# A nanobody against a DUF427 domain: the histidine strand and its surroundings

A histidine sits beside a cysteine on a short strand of this target, a DUF427 domain-containing protein from a Rhodospirillaceae bacterium. The starting nanobody meets that strand with CDR1 and CDR2, while CDR3 reaches a nearby group of aromatic residues. All structures and binding effects described here are computed, not measured.

Target: MSNKSPGFERKPDYPLSISKADGRVQVMYRGEKLAESTRALRMTESTYDPVFYIPKGDVRLELLEATDHSTHCPFKGDASYWSIASGGATAVNAVWAYETPYDEVAEITGALAFYASKVDAIEFDAN

Starting nanobody: QVQLQESGGGLVQPGGSLRLSCAASGDILIFYEIGWYRQSPGKQRELVATISSNGRQRHVYSVKGRFTISRENAKNAWYLQMNSLKPEDTGVYYCHAQWGELPESWGQGTQVTVSS

The two are predicted to dock like this:
């Protein structure tokens, strides 16, 4: 059963591409490394800054708390959110994932993305 | 950055009606959510009504059945029809759009006053 994006049906030329990041991504928050991955995907979308999508196995999930916040992107589907609770601080809804994305972006299923302004750093070391 | 501009506020007697309009500087077909919020003096801004990009709507309980949110995609606009207005509906009404996972925009606000 297909899960086609209504966004791409209406705007088939919407700029969105996904590729392997080809390097190491690290996410830092209050002295802790929340994630480190050589398997991240890089998404470029519209005029936005690129976003890394990191497999859950490369993220310290014990430092994340799911919230009841959600959004719907016409191109990507429903996003679920997590807050970061580490080092005596909370970054509210700073992490998202598409658990059942539309077919056109199926590659990012379940991978976590971090909002750059709510963490201390997202570092990328290219191969 | 998406820019939003409200219009349609004013002074109205209890029981009256107003229609608010929001114009966006972008294609609202790609937005994640559009809506209306309000702020009474000395209170925090509260949700009034929203439409998600998949068509789901939310209304605060106090306006359910009295206020209707709608959208007009061809004009990049959305509306709040406010009927059976009460003094407690008085406040500054802001249109709001979420156009990314976290990026959002607010209008400058339009005053609604319900008073005799």
């Amino acid at each position: 059963m297909s899960n086609k994006s209504p966004g791409f049906e209406r705007k088939p030329d919407y700029p969105l591409s996904i590729s392997k990041a080809d390097g190491r991504v690290q996410v830092m928050y209050r002295g802790e490394k929340l994630a480190e991955s050589t398997r991240a995907l890089r998404m470029t979308e519209s005029t936005y800054d690129p976003v890394f999508y990191i497999p859950k196995g490369d993220v310290r999930l014990e430092l994340l708390e799911a919230t009841d916040h959600s959004t719907h992107c016409p191109f990507k589907g429903d996003a679920s959110y997590w807050s970061i609770a580490s080092g005596g601080a909370t970054a509210v809804n700073a992490v998202w994932a598409y658990e059942t994305p539309y077919d056109e972006v199926a590659e990012i299923t379940g991978a976590l993305a971090f909002y750059a302004s709510k963490v201390d750093a997202i570092e990328f070391d290219a191969n | 950055q998406v820019q939003l501009q409200e219009s349609g506020g004013g002074l109205v007697q209890p029981g009256g009606s107003l229609r608010l309009s929001c114009a966006a500087s972008g294609d609202i077909l790609i937005f994640y959510e559009i809506g209306w919020y309000r702020q009474s003096p000395g209170k925090q801004r509260e949700l009034v009504a929203t439409i998600s990009s998949n068509g789901r709507q939310r209304h605060v309980y106090s306006v359910k059945g009295r206020f209707t949110i709608s959208r007009e995609n061809a004009k990049n606009a959305w509306y709040l029809q406010m009927n059976s207005l009460k003094p407690e509906d008085t406040g500054v009404y802001y249109c709001h759009a979420q156009w990314g996972e976290l990026p959002e925009s607010w209008g400058q606000g339009t005053q609604v006053t319900v008073s005799s």

Numbering is sequential along each chain, not by an antibody scheme. Mutated residues always belong to the nanobody, and the partners they touch belong to the target.

## CDR3 beside Tyr48

The first mutant changes Gly100 to His and Pro103 to Ala, neither old residue having a steady contact. Predicted affinity increases, and this becomes the working design. His100 hydrogen-bonds to Glu45 and lies against Tyr48, which Ala103 only grazes. A polar ring plausibly suits an acid beside an aromatic, though removing the proline could also help.

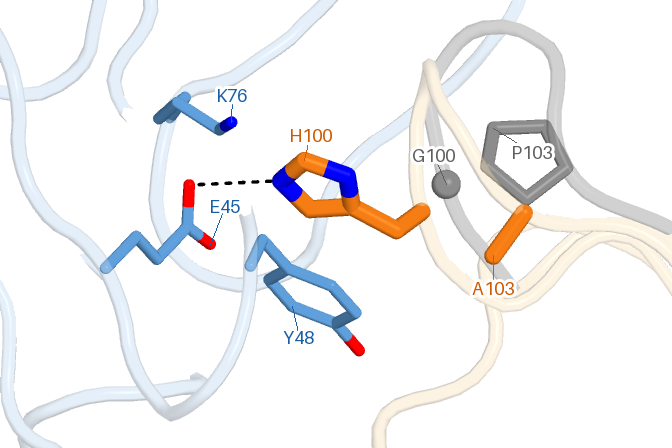
Gly100 to His and Pro103 to Ala near Glu45, Tyr48 and Lys76, with old side chains gray, new ones orange and target residues blue. Here and below, any dashes link polar atoms that lie close in one sampled model; some don't hold up in repeat predictions, and the text doesn't count them.

## The His72 strand and its flanks

Next come Asp27 to Val and Ser53 to Ala. Asp27 forms a salt bridge with Lys11; Ser53 hydrogen-bonds to the side chain and backbone of His72 and touches Pro74. The mutant is a much poorer predicted binder. Val27 has no steady partner and Ala53 merely rests against His72, so lost polar bonds probably account for the drop.

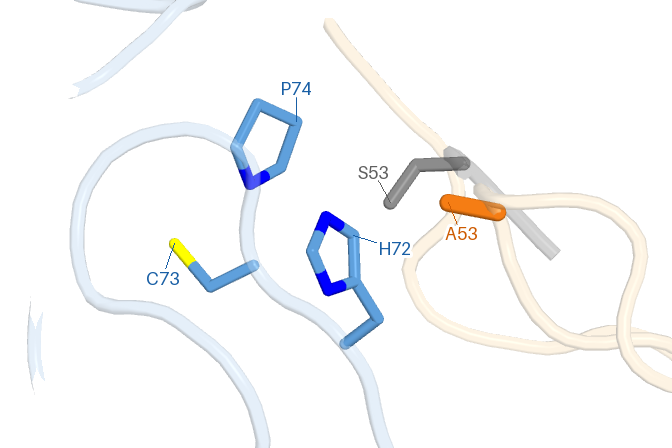
Ser53 to Ala beside target His72, Cys73 and Pro74.

Tyr32 to Ser, Asn54 to Gln and Glu101 to Met are tried together. Tyr32 covers His72 through Pro74 and hydrogen-bonds to Lys76, and Asn54 touches His72. Glu101, although close to the like-charged Glu45, pairs with Lys76, lies against Trp96 and hydrogen-bonds to Tyr98. Predicted affinity decreases sharply. The complex cannot be modelled reliably, so losing the ring or the charge is only a possible cause.

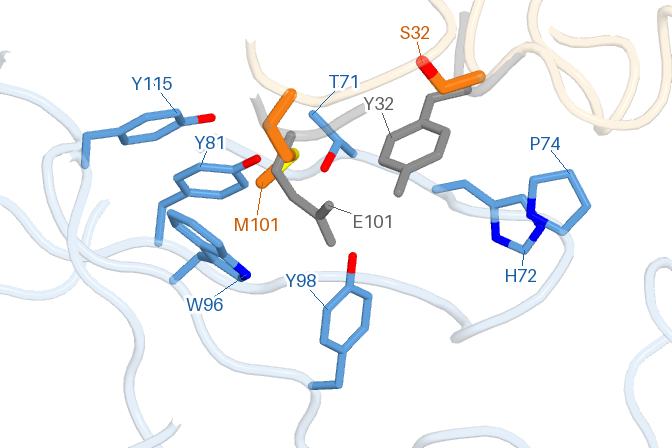
Glu101 to Met and Tyr32 to Ser, with target His72, Pro74, Trp96 and Tyr98.

Within CDR1, we change Leu29 to Phe, Tyr32 to His and Glu33 to Leu. Leu29 touches Arg10, Tyr32 lies along the strand, and Glu33 has no steady partner. This mutant is predicted to bind more tightly and becomes the working design. Phe29 spans Gly7, Arg10 and Pro74, His32 keeps His72 and Cys73, and Leu33 meets Thr71. Elsewhere, nanobody Asn54, Arg58 and Gln98 gain polar bonds to Asp78, Asp68 and Tyr81, respectively. Broader nonpolar coverage may help, but no single mutation can take the credit.

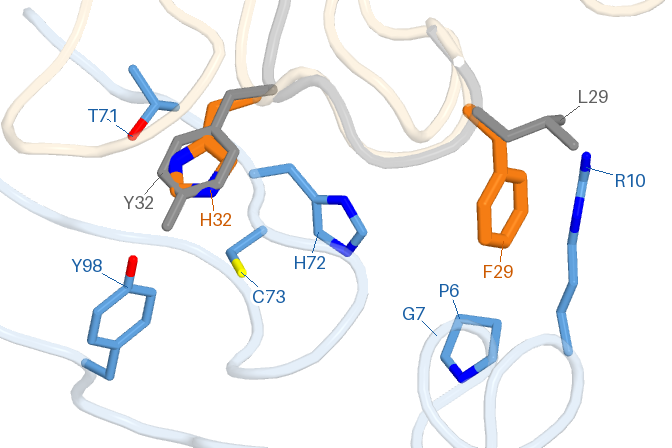
Tyr32 to His and Leu29 to Phe near target Gly7, Arg10, His72 and Cys73.

## Arg10, Lys11 and the Lys76 patch

Phe29 to Tyr, Phe31 to Gln and Glu101 to Tyr alter the ring against Arg10, a glancing contact with His72, and the partner of Lys76. The mutant is predicted to bind far more weakly. Positions 29 and 31 keep their contacts. Tyr101 leans on Val51 and Trp96 but lacks the bonds to Lys76 and Tyr98, suggesting that this pocket needs the carboxylate more than another ring.

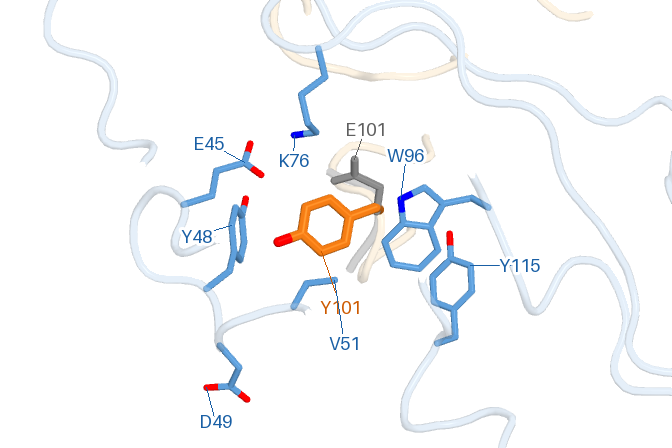
Glu101 to Tyr among target Glu45, Val51, Lys76 and Trp96.

The next mutations are Leu33 to Ile, Asn54 to Gln and Ala103 to Leu. The old residues touch Thr71, His72 and Asp78, and the edge of Tyr48, respectively. Predicted affinity decreases steeply. Gln54 loses the Asp78 hydrogen bond, but Ile33 keeps Thr71 and Leu103 meets Tyr48 more fully. These contacts do not explain so large a drop.

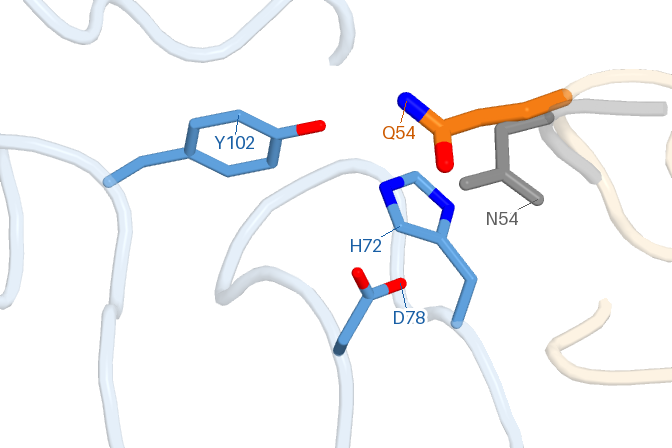
Asn54 to Gln beside target His72 and Asp78.

Ile30, nestled against Lys11 and Phe75, goes to Arg, while Leu33, on Thr71, goes to Phe. The result is a far poorer predicted binder. Arg30 hydrogen-bonds to Tyr48 instead, Phe33 extends to His69, and CDR2 loses its bonds to Asp68 and Asp78. A positive charge probably sits badly near Lys11, and the larger ring may displace CDR2.

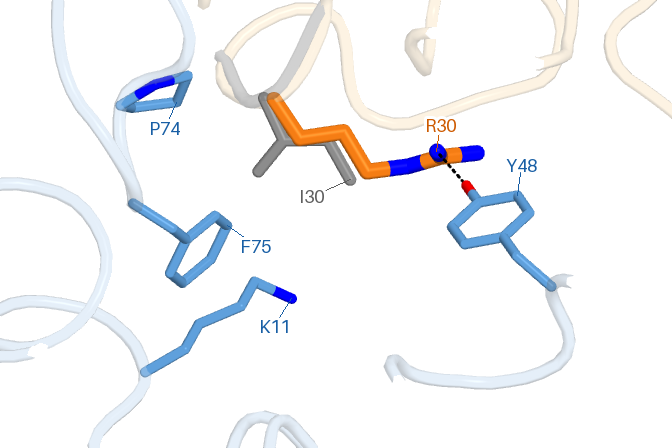
Ile30 to Arg near target Lys11, Tyr48 and Phe75.

Phe29 to Gln, His100 to Leu and Glu101 to Tyr replace the residues facing Arg10, Glu45 and Lys76, respectively. Predicted affinity decreases greatly. No trustworthy binding arrangement emerges, perhaps because CDR1 loses a ring just as CDR3 loses its polar partners.

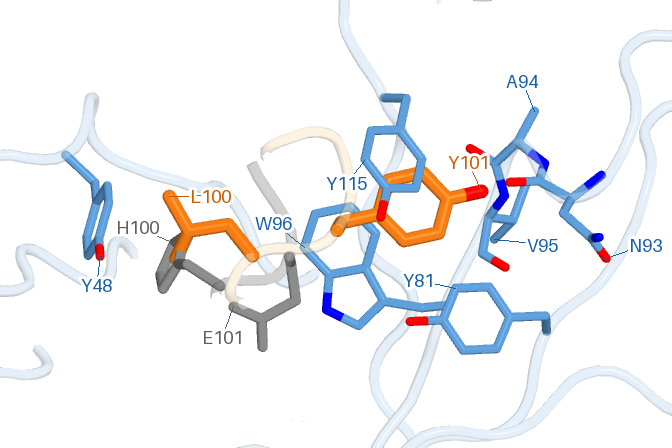
Glu101 to Tyr and His100 to Leu, laid onto the working design's pose, near target Tyr48, Trp96 and Tyr115.

## Asp78, Asp68 and Tyr115

Asn54, on His72 and Asp78, goes to Phe, as does Leu102, on Val51 and Tyr115. This mutant is predicted to bind more weakly. Phe102 adds Tyr48 and Trp96, and Phe54 reaches Pro6, but nanobody Ser53 loses its bond to the His72 backbone and Arg56 its salt bridge to Asp78. The added bulk may unsettle CDR2.

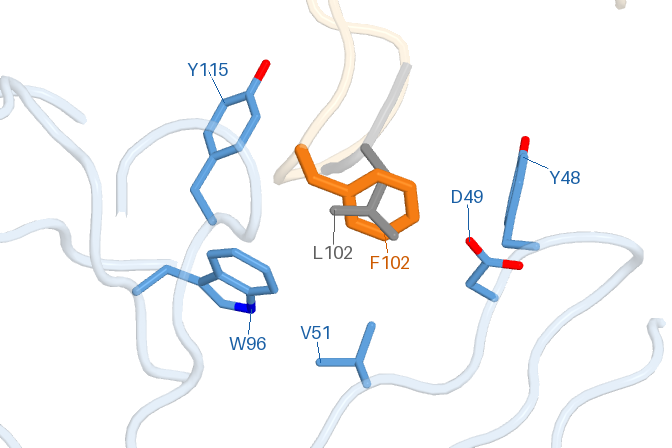
Leu102 to Phe among target Tyr48, Val51, Trp96 and Tyr115.

Asn54 to Ala, Gln98 to Glu and Ala103 to Val change the hydrogen-bond partners of Asp78 and Tyr81 and the light contact with Tyr48. Predicted affinity decreases. Val103 sits more firmly on Tyr48, while Ala54 keeps only His72 and Glu98 just brushes His69, Thr71 and Tyr81. An unpaired charge at 98 could be the cost.

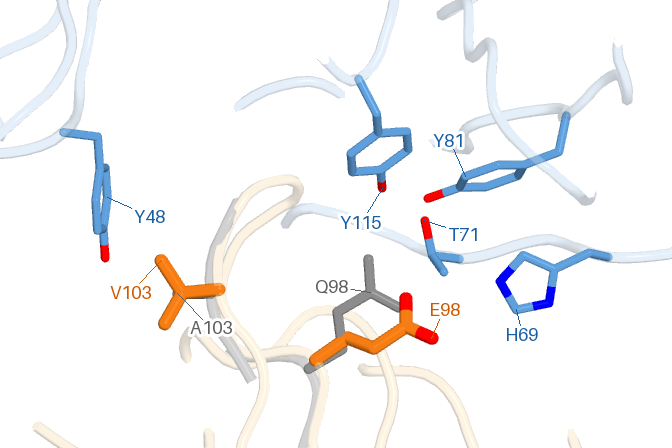
Gln98 to Glu and Ala103 to Val near target Tyr48, His69 and Tyr81.

Leu102 to Phe returns alongside Asp27 to Gly and Arg58 to Lys. Asp27 by now bridges Arg10 and Lys11, and Arg58 pairs with Asp68. The mutant is a poorer predicted binder. Phe102 again broadens its contacts and Lys58 bonds to the Asp68 backbone, but Gly27 holds nothing and nanobody Phe29 leaves its site. The aspartate may help keep CDR1 seated.

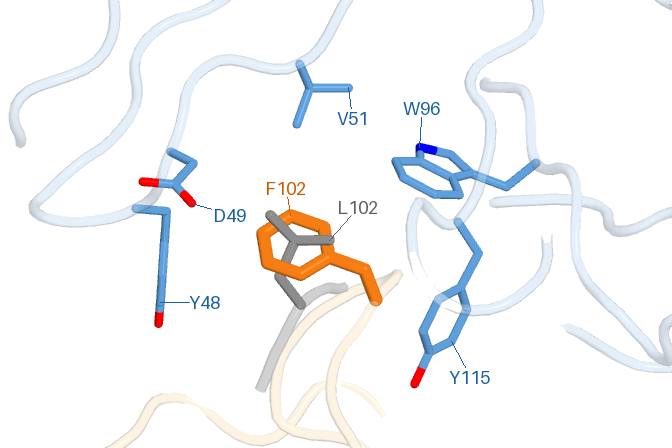
Leu102 to Phe beside target Val51, Trp96 and Tyr115.

## Where CDR1 and CDR2 meet Pro74

Phe29 to Leu, Ser53 to Arg and Arg56 to Lys alter the contacts with Gly7, Arg10 and Pro74, the hydrogen bonds to His72, and the Asp78 salt bridge. The mutant is predicted to bind much more weakly. Leu29 only skims Arg10, and Lys56 only Ser70. Arg53 loses the hydrogen bonds and approaches Arg10, where repulsion may explain why nanobody Asp27 and Ile30 also let go of Lys11.

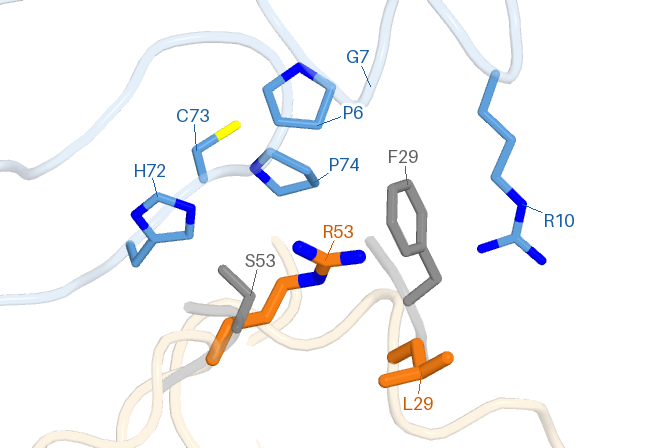
Ser53 to Arg and Phe29 to Leu near target Arg10, His72 and Pro74.

We then try Asp27 to Glu, Ser52 to Thr and Ser53 to Asp. Asp27 holds the basic pair, Ser52 grazes His72, and Ser53 bonds to it. Predicted affinity decreases substantially. Thr52 reaches Thr71, but Glu27 finds no steady partner despite keeping its charge. Asp53, like alanine and arginine before it, makes no hydrogen bond to His72, which suggests that a small hydroxyl fits best.

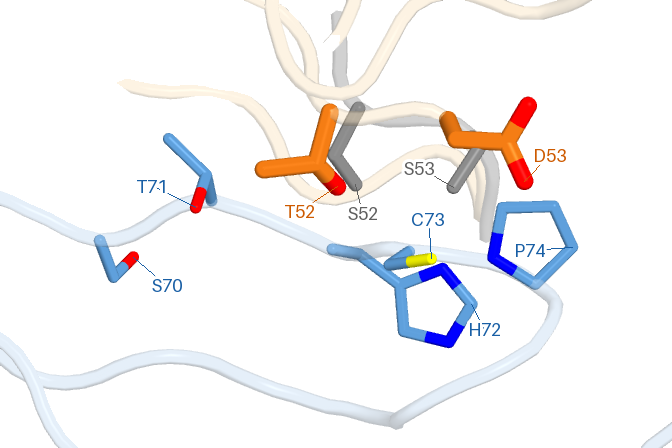
Ser53 to Asp and Ser52 to Thr along target Thr71, His72 and Pro74.

## Trp96, Tyr115 and Thr71

Arg58 to Asn, Glu101 to Pro and Leu102 to Gly replace the partners of Asp68, Lys76, and Val51 and Tyr115, respectively. This is a much poorer predicted binder. Asn58 has no steady contact, Pro101 keeps Trp96 but not Lys76 or Tyr98, and Gly102 scarcely reaches the aromatics. Lost charge pairing and lost packing probably both contribute.

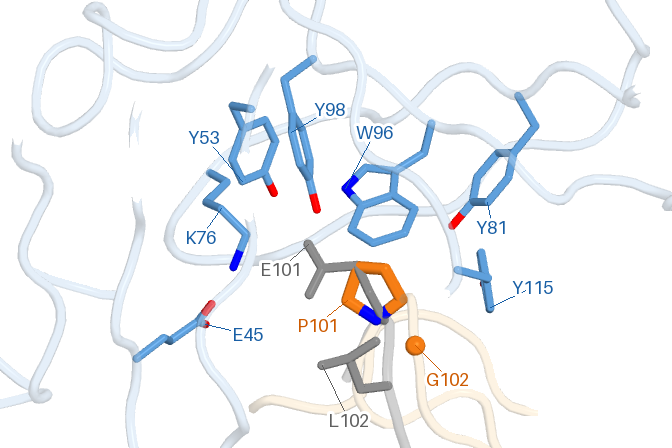
Glu101 to Pro and Leu102 to Gly near target Lys76, Trp96, Tyr98 and Tyr115.

His32, against His72 and Cys73, goes to Gln, and Leu102, against Val51 and Tyr115, goes to Arg. Predicted affinity decreases. Gln32 gains hydrogen bonds to Thr71 and the His72 backbone, while Arg102 bonds to the Asp49 backbone and leaves Val51. The new bonds may not repay placing a charge on a largely nonpolar patch.

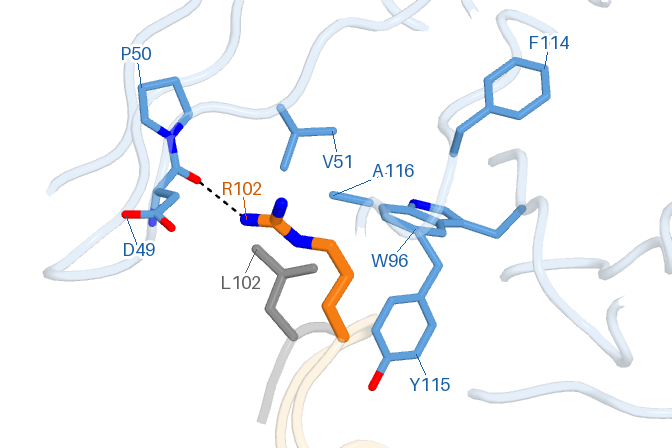
Leu102 to Arg near target Asp49, Val51, Trp96 and Tyr115.

Ile34 to Met, Ser52 to Thr and Trp99 to Ile change a residue with no steady contact, one grazing His72, and one lying against Tyr48. The mutant is a better predicted binder and is carried forward. Thr52 rests on Thr71, Met34 stays out of contact, and Ile99 only brushes Tyr48. Nanobody Ala103 settles against Tyr48 and Arg56 bonds to Ser70, while Asn54 and Gln98 lose their hydrogen bonds. Threonine's extra methyl may improve the fit, but the contacts do not clearly explain the gain.

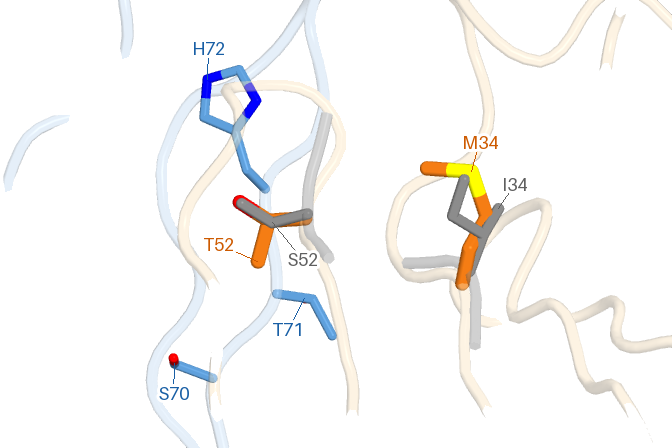
Ser52 to Thr and Ile34 to Met near target Ser70, Thr71 and His72.

## The whole interface

That last mutant is the best design overall. It has a confidently modelled interface and is predicted to bind far more tightly than the starting nanobody.

Final nanobody: QVQLQESGGGLVQPGGSLRLSCAASGDIFIFHLMGWYRQSPGKQRELVATITSNGRQRHVYSVKGRFTISRENAKNAWYLQMNSLKPEDTGVYYCHAQIHELAESWGQGTQVTVSS

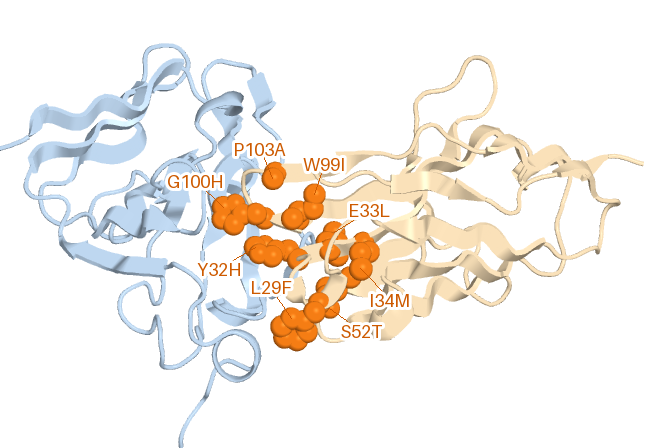
The final complex, with the target pale blue, the nanobody pale orange and side chains that differ from the start as orange spheres.

Because mutations always come in groups, each preference is an inference. Along the His72 strand, the predictions favor serine at nanobody position 53 for hydrogen bonding, histidine at 32, and modest side chains against Thr71, namely Leu33 and Thr52. At the Arg10 and Lys11 end, they favor the short acid Asp27, the ring of Phe29 and the aliphatic Ile30. Nanobody Arg56 and Arg58 suit Asp78 and Asp68. In CDR3, they favor His100 between Glu45 and Tyr48, Glu101 paired with Lys76, and Leu102 against Val51 and Tyr115.

The predictions argue against arginine near the basic pair, replacing Ser53 or Glu101, and enlarging residues 54 and 102. Extra packing does not appear to compensate when the polar anchors are disturbed.